# Antibody substitutions at an interface with LptC

The starting design was an antibody Fv set against strands and adjoining loops of LptC, the periplasmic protein of the LPS export ABC transporter, from Cytophagales. All structures and binding outcomes here came from computation, not experiment.

Target sequence: MWGCAREEKKPFQRYEGPQEEIFDVGVKYSEKGKVNVEMTTPVQLRYLNGDKVFPDSVNIVFYDSLGTQITTVRSDSGRYDNAKNIYVVTGNVIVVSILKQEYLYTSELNWNPVTRKVYNDKPNRIVRKRTSDVINGTGLDARQDFSEMSLRKVTGIVTMQ

Starting design: VH: QVQLVESGGGSVQPGRSLRLSCEASGFIFEIDNMHWVRQPPGKGLEWVSSIAFLDGTTAYADSVKGRFTISRDNARNSLYLQMNSLRLEDTAFYYCAKPKFPSRSKSSYLEYWGQGTLVTVSS VL: QSVLTQPPSASGTPGQRVTISCSGSSSNIGSQYVYWYQQLPGTAPKLLIYRNNRRPSGVPDRFSGSRSGTSASLAISGLRSEDEADYYCAANDSSLTGKLVFGTGTKVTVL

Co-folded model of the target and the binder:
């Protein structure tokens, strides 16, 4: 009787796809019993190494101590780098400072929730609705609620009438 | 609480014009995609038009292209539909609607709807 | 403009299961997410099913959706008198520059 090749032992191939898909994700971050950040997305993909990918839109709302929305962030997609504890949101990123009437437009933001900092090395366009100022600059450093922010290299300021 | 309230419907003769308004609240209007959908009385839903927040790109159903114009006024949180050269077949309830998230076109499902405003085109 | 085809009516008695089909093409249902809307008499449509088979918060689990090939289906189990409504499928269509297309609609009657 022939020796059957009943089972060819294949080399181990690392599965690199997602381990979990979660829909209509809402994550609330609280401080002193009050929600101060809410992140929502239609889809979350979680990987074995703890990385997350948000292939559809990411929406983040920041609240003050009274529960008032103060700042919102939206992007086309995002990810979470578990090794670095950094969220990265990408694609048509818009930050709205509601009370300031300020809009920030950029392609990417990095958020480190441990340091509570937001930053990028990308072009940024800031529109101040009250004054019609448009400020362009490369490199952003901000607090996570955008109460303070700066551009490392301002490249233009235009007042539109 | 998202709210969308249509107004501006009424009765008009064929060939005339009418402008619909949709007043929005409960979300940041200027970073959201907006749609018009119509429904003739006793008939089905027909998508009419959309306007994207990113670049203001508009799209229209073939049945209204060249006659209808969608626009928005972000300062007033208002969406508009200018309807010119109205025809009998334009008689319908007109709804404004939006998706849950301000996504690109892949998430065009319409989760929030207004109550509708009736447009009647008759001689 | 494309349209998705549904039966014009369906009916059942309380407690029964009613199934509504939705037929499309490779450019819409075959490659895009399917949505379902419920429209009670005299009201605006309400999102019932999204992403083929997901329910928004507040939609009972007796509503379920599926997609296979270029067709989709909505099932209503445990039929109740309040389910008497018009039901529409919808999908984006890649051949129409991202436009939304609706089904022809199905009137569900509870006998």
């Amino acid at each position: 009787m022939w020796g059957c090749a009943r089972e060819e032992k294949k080399p181990f191939q690392r599965y690199e796809g997602p381990q979990e898909e979660i829909f209509d994700v809402g994550v609330k971050y609280s401080e002193k019993g009050k929600v101060n950040v809410e992140m929502t997305t239609p889809v979350q993909l979680r990987y074995l190494n703890g990385d997350k990918v948000f292939p559809d839109s990411v929406n983040i709302v920041f609240y003050d101590s009274l529960g008032t929305q103060i700042t919102t962030v939206r992007s086309d997609s995002g990810r979470y780098d578990n090794a670095k504890n950094i969220y990265v949101v990408t694609g048509n990123v818009i930050v709205v400072s509601i009370l300031k009437q300020e809009y920030l437009y950029t392609s990417e933001l990095n958020w480190n929730p441990v340091t509570r900092k937001v930053y990028n090395d990308k072009p940024n366009r800031i529109v101040r609705k009250r004054t019609s100022d448009v400020i362009n600059g490369t490199g952003l450093d901000a607090r996570q609620d955008f109460s303070e922010m700066s551009l490392r290299k301002v490249t233009g300021i235009v007042t539109m009438q | 609480q998202v709210q969308l309230v249509e107004s501006g419907g009424g009765s008009v003769q064929p060939g005339r014009s009418l402008r619909l308004s949709c007043e929005a609240s409960g979300f940041i209007f200027e970073i959201d995609n907006m749609h018009w959908v119509r429904q003739p009385p006793g008939k089905g839903l027909e998508w009419v038009s959309s306007i994207a927040f990113l670049d203001g790109t508009t799209a229209y159903a073939d049945s209204v292209k060249g006659r209808f114009t969608i626009s928005r006024d972000n300062a007033r949180n208002s969406l508009y539909l200018q309807m010119n050269s109205l025809r009998l077949e334009d008689t319908a309830f007109y709804y404004c609607a939006k998706p849950k998230f301000p996504s690109r076109s892949k998430s065009s499902y319409l989760e929030y709807w207004g109550q509708g405003t009736l447009v009647t085109v008759s001689s | 403009q494309s349209v998705l085809t549904q039966p014009p009516s369906a009916s059942g008695t309380p407690g029964q299961r009613v199934t509504i089909s939705c037929s499309g093409s490779s450019s819409n249902i075959g490659s895009q997410y399917v949505y379902w809307y419920q429209q009670l008499p005299g009201t605006a449509p309400k999102l019932l099913i999204y992403r083929n088979n997901r329910r928004p918060s507040g939609v009972p689990d007796r509503f379920s959706g599926s997609r296979s090939g270029t067709s989709a289906s909505l099932a209503i189990s445990g039929l109740r008198s309040e389910d008497e409504a018009d039901y529409y499928c919808a999908a984006n269509d890649s051949s129409l520059t991202g436009k939304l297309v609706f089904g022809t609609g199905t009137k569900v009657t509870v006998l």

Binder residues are prefixed HC (heavy chain) or LC (light chain) and numbered sequentially along each chain; unprefixed residues belong to the target.

In CDR-H1, HC I28, HC E30 and HC I31 covered T72, I94, V96 and Y103. In CDR-H2, HC F53 lay against R74 and HC L54 against N92. CDR-H3 reached from T40 and P42 to D56 and D76, while the light chain met F23, D24 and D56. Each design was built from and compared with the incumbent, the best design so far.

## 1. HC E30F/Y109R

With HC E30F/Y109R, predicted affinity rose sharply, and this design became the incumbent. HC F30 exchanged a hydrogen bond to Y103 and a salt bridge to K129 for packing on I94, V96 and Y103. In CDR-H3, HC R109 formed a salt bridge with D24 where tyrosine had made no steady contact. Either could have outweighed the losses, which included the bridge from LC R51 to D56.

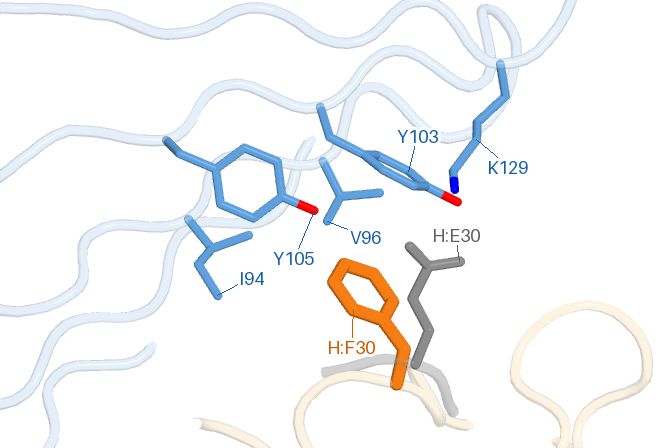
HC E30F near I94, V96, Y103 and K129, with the old side chain gray, the new one orange and target residues blue. These views use one predicted model apiece and draw its polar contacts as dashes; the text follows the consensus of the predictions, so the two can differ.

## 2. HC S103D/LC R54S

HC S103D/LC R54S scored far below the incumbent. HC S103 had hydrogen-bonded to D56; the aspartate, probably repelled by that like charge, lay against S57 instead. In CDR-L2, the short LC S54 lost arginine's contact with F23.

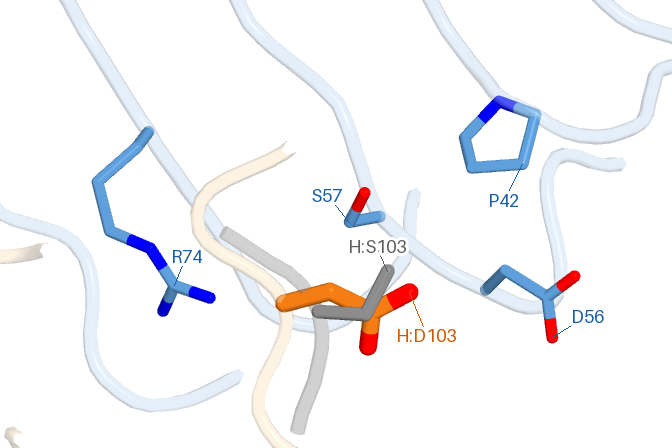
HC S103D with D56, S57 and R74.

## 3. HC F53D/LC R51N

HC F53D/LC R51N was expected to be a much weaker binder. HC D53 lost the ring's packing on R74, and LC N51 left F23. CDR-H3 gained hydrogen bonds to S57 and P55 but lost its hydrogen bond to R74 and salt bridge to D76.

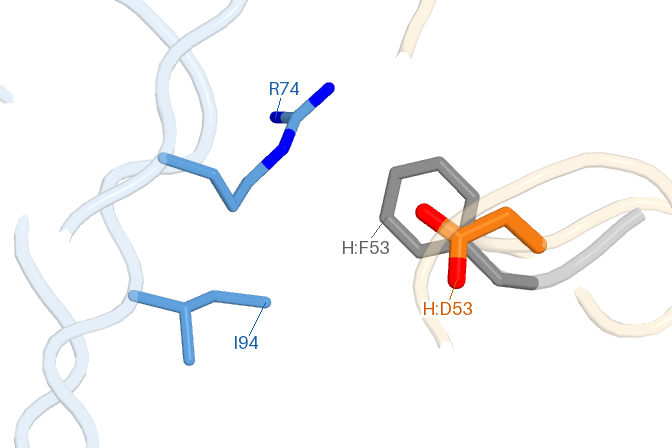
HC F53D with R74 and I94.

## 4. HC F53D/LC R54V

Predicted affinity fell steeply for HC F53D/LC R54V. LC V54 preserved the contact with F23, making HC D53 the likelier cause. Despite its complementary charge, aspartate again failed to engage R74, suggesting that a broad ring suited this arginine better than a short acid.

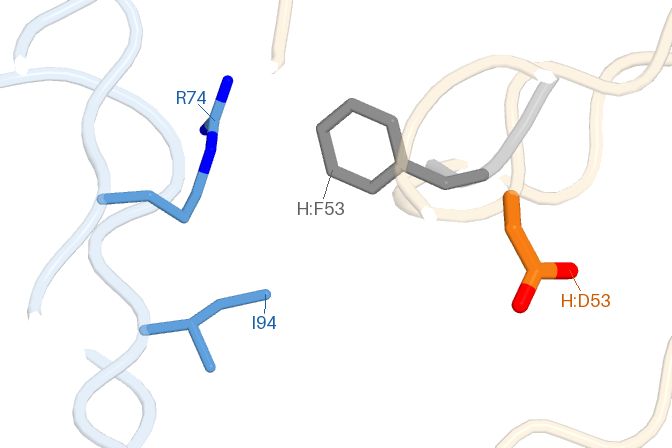
HC F53D beside R74 and I94.

## 5. HC F30Y/F101L

HC F30Y/F101L was computed to be highly unfavorable. HC F30 had covered I94, V96 and Y103, and HC F101 had rested on D24, T40, T41 and P42. The variant could not be placed reliably, leaving the effects of the added hydroxyl and the lost ring unresolved.

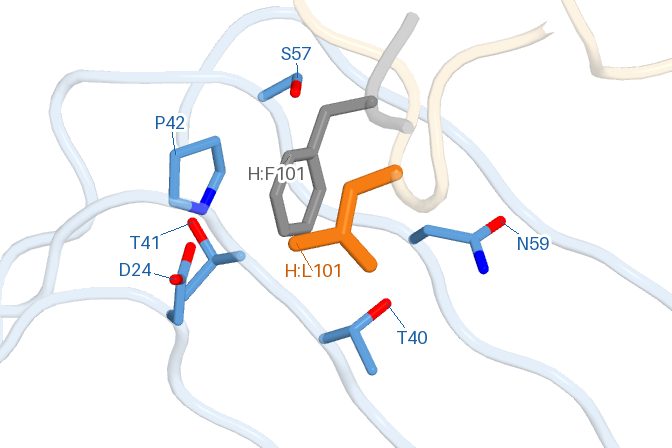
HC F101L with D24, T40, T41 and P42.

## 6. HC I31Y/S105R

HC I31Y/S105R scored below the incumbent. HC Y31 kept isoleucine's contacts with R74 and I94, added packing on T72 and V96, and hydrogen-bonded to T72 and the I94 backbone. However, HC F30 lost V96, possibly through crowding, and LC Y50 stopped packing on D24. HC R105, like serine, only grazed D56.

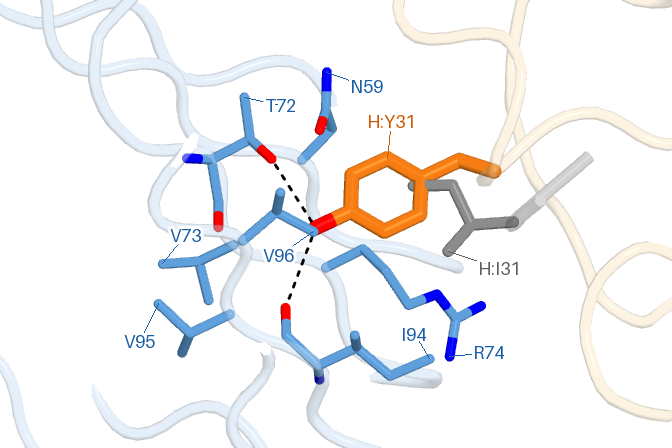
HC I31Y with T72, R74, I94 and V96.

## 7. HC F53R/LC Y50T

For HC F53R/LC Y50T, predicted affinity fell substantially. No dependable pose emerged. Arginine may have been repelled by R74, where HC F53 had packed, while threonine was probably too short to replace the hydrogen bond from the framework residue LC Y50 to D24.

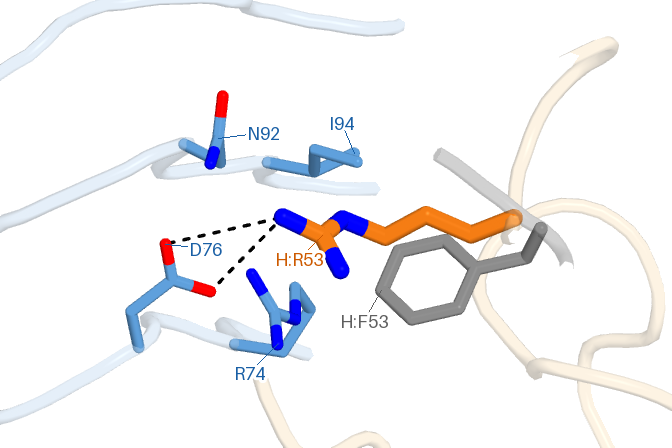
HC F53R with R74, D76 and I94.

## 8. HC F30L/I31L

HC F30L/I31L was expected to be a weaker binder. HC L30 retained Y103 but lost I94 and V96, while HC L31 added V96 to its contacts with R74 and I94. Leucine apparently covered this hydrophobic patch less well than the ring had.

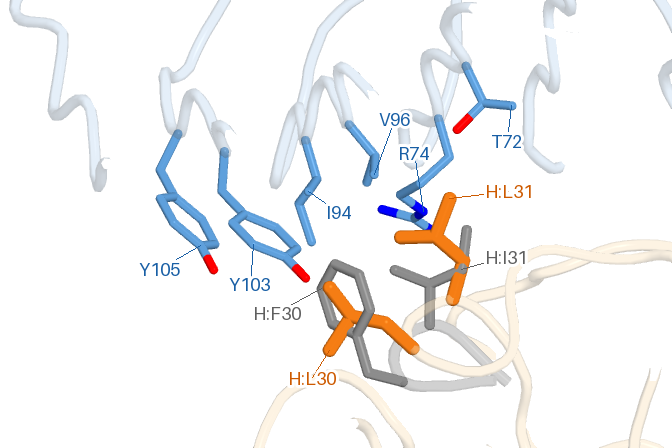
HC F30L/I31L with R74, I94, V96 and Y103.

## 9. HC F30Y/R104Y

HC F30Y/R104Y scored well below the incumbent. The substitutions added a hydroxyl to the ring facing I94, V96 and Y103 and removed the charge that had paired HC R104 with D76. The pose was too uncertain to assign new contacts.

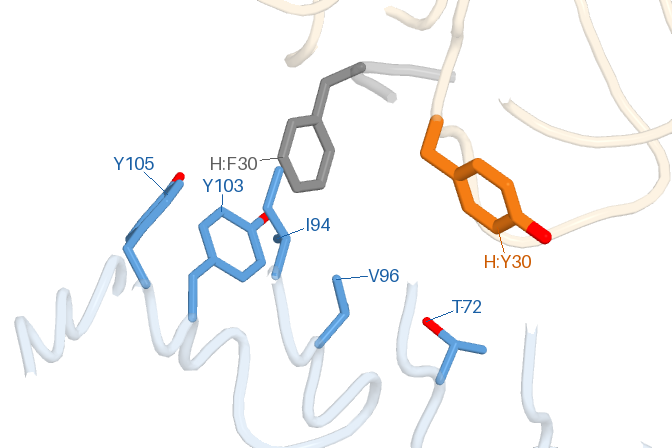
HC F30Y, laid onto the earlier design's pose, with I94, V96 and Y103.

## 10. HC R104K/S105K

Predicted affinity rose with HC R104K/S105K, and both substitutions were carried forward. HC K104 still lay against D76 but lacked arginine's salt bridge, and HC K105 only brushed D56, as serine had. The contacts did not explain the gain, although extra positive charge near these aspartates may have helped.

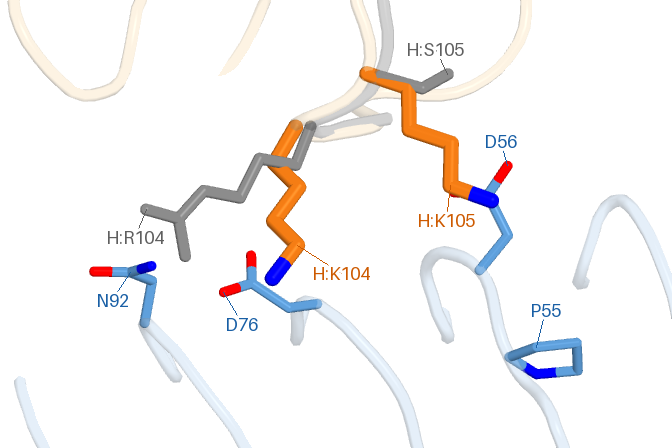
HC R104K/S105K with D56 and D76.

## 11. HC I31Y/S103E

HC I31Y/S103E was computed to be strongly unfavorable. HC Y31 again added hydrogen bonds to T72 and I94, while HC F30 again lost V96. HC E103 gave up serine's hydrogen bond to D56, consistent with an acid being unwelcome there. LC R51 regained its salt bridge to D56 but left F23.

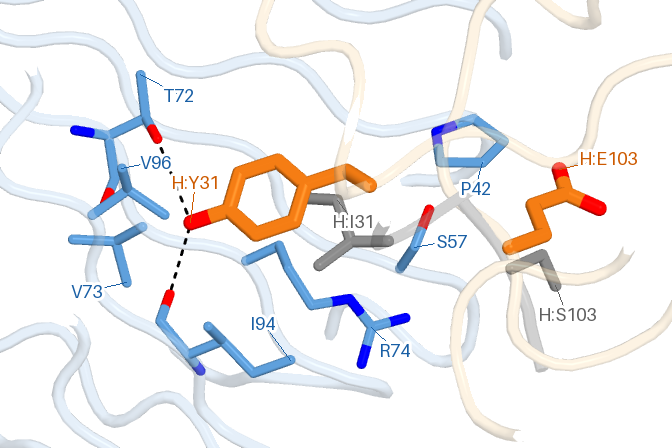
HC I31Y/S103E with S57, T72, R74 and I94.

## 12. HC I28T/F30E

HC I28T/F30E scored above the incumbent and replaced it. HC T28 kept isoleucine's contact with V96, packed on T72 and added hydrogen bonds to Q69 and T72, which suited its hydroxyl. The restored HC E30 gave up I94 and Y105 but recovered its bonds to Y103 and K129, and HC F53 gained I94. The reversion hinted that HC Y109R had driven the gain in design 1, though it was never tested alone.

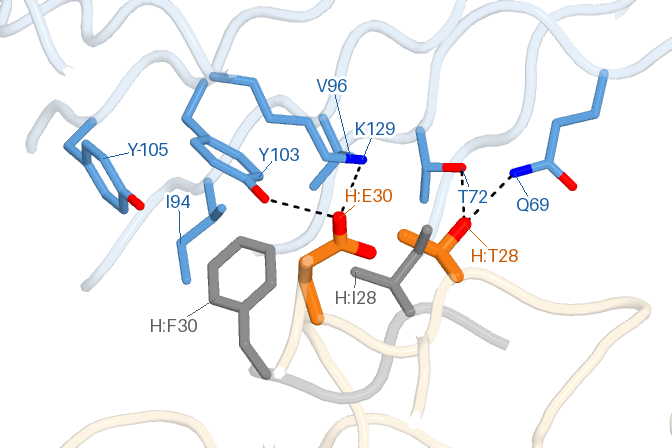
HC I28T/F30E with Q69, T72, Y103 and K129.

## 13. HC L54K/LC Y50F

HC L54K/LC Y50F was expected to be a far weaker binder. Lysine put a charge where leucine had packed on N92, and phenylalanine removed the hydroxyl available to bond with D24. Without a trustworthy pose, neither explanation could be checked.

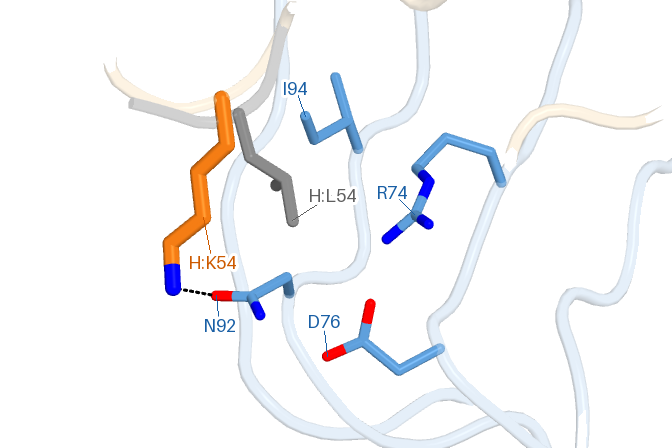
HC L54K with R74, D76, N92 and I94.

## 14. LC Q32Y/G98L

LC Q32Y/G98L left predicted affinity essentially unchanged, and the incumbent stayed. These CDR-L1 and CDR-L3 positions made no steady target contact before or after. HC K105 settled against D56 without evident benefit.

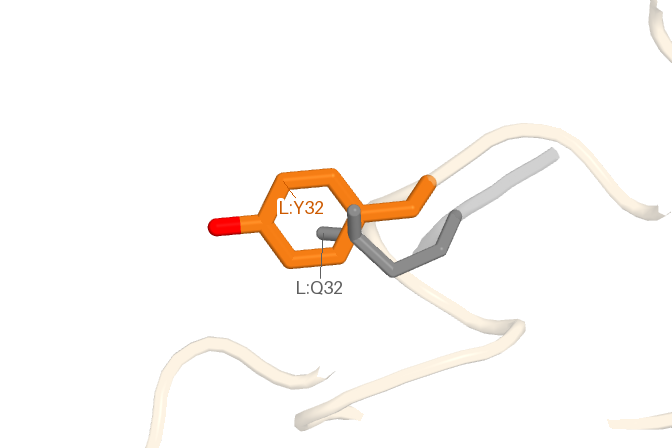
LC Q32Y, with no target residue close enough to be drawn.

## 15. HC F101L/LC Y50G

Predicted affinity fell sharply with HC F101L/LC Y50G. Both substitutions removed rings that had touched D24, and HC F101 had also covered T40 through P42. The modelled placement was unreliable, as in the earlier design containing HC L101.

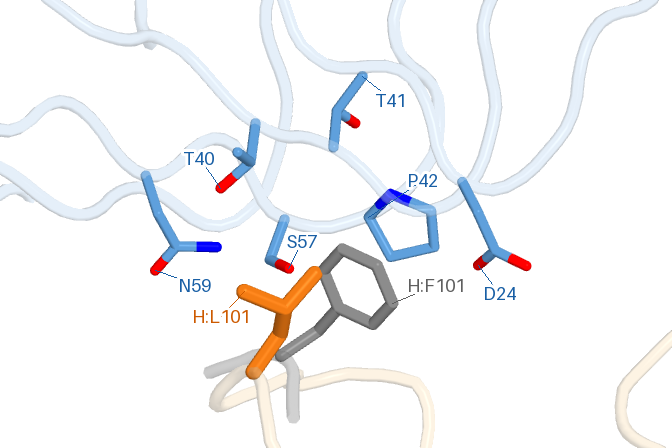
HC F101L beside D24, T40, T41 and P42.

## 16. HC E30Y/LC Y50A

HC E30Y/LC Y50A scored far below the incumbent. HC Y30 still packed on V96 and Y103 but lost glutamate's hydrogen bond and salt bridge, and LC A50 did not reach D24. HC T28 also lost its hydrogen bond to T72, and HC I31 left I94.

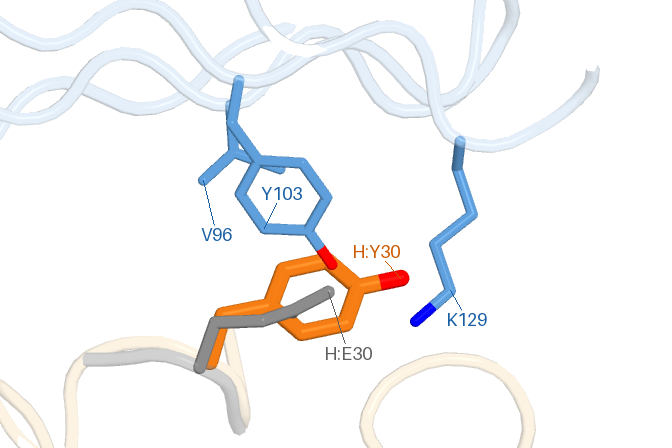
HC E30Y with V96, Y103 and K129.

## 17. HC F53D/K104D

HC F53D/K104D was computed to be very unfavorable. HC D53 kept only marginal contact with R74 and I94, and HC D104 disengaged from D76, probably through charge repulsion. HC L54 shifted from N92 to I94, Y103 and Y105.

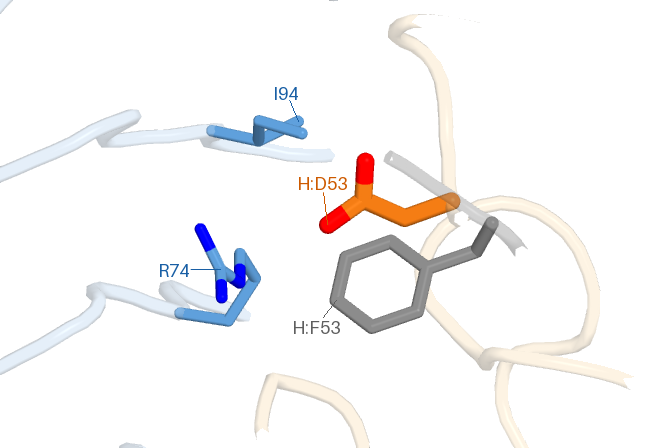
HC F53D near R74 and I94.

## What the predictions favored

Design 12 was the best overall, with a confidently modelled interface and predicted affinity far above the start. Its net substitutions were HC I28T/R104K/S105K/Y109R.

Final design: VH: QVQLVESGGGSVQPGRSLRLSCEASGFTFEIDNMHWVRQPPGKGLEWVSSIAFLDGTTAYADSVKGRFTISRDNARNSLYLQMNSLRLEDTAFYYCAKPKFPSKKKSSRLEYWGQGTLVTVSS VL: QSVLTQPPSASGTPGQRVTISCSGSSSNIGSQYVYWYQQLPGTAPKLLIYRNNRRPSGVPDRFSGSRSGTSASLAISGLRSEDEADYYCAANDSSLTGKLVFGTGTKVTVL

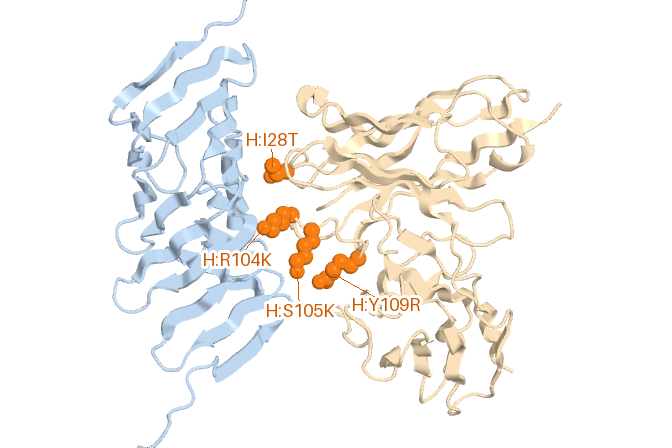
The final complex, with the target pale blue, the binder pale orange and side chains differing from the start as orange spheres.

Because substitutions came in pairs, individual preferences remained inferences. The predictions favored aromatic residues at HC F53 against R74 and I94, HC F101 across T40 through P42, and LC Y50 at D24. Around the acidic D24, D56 and D76, they favored positive charge at HC R109, HC K104 and HC K105, with a small hydrogen-bond donor at HC S103.

Along the CDR-H1 patch, they favored a hydroxyl at HC T28 for Q69 and T72, compact hydrophobic packing at HC I31, and HC E30 paired with Y103 and K129, although phenylalanine also served there. HC L54 on N92, and LC R51 and LC R54 on F23, completed the interface.

The predictions disfavored designs with acids at HC 53, HC 103 or HC 104, tyrosine at HC 30 or HC 31, leucine at HC 101, or any tested replacement of LC Y50. Added bulk away from the interface brought no predicted gain.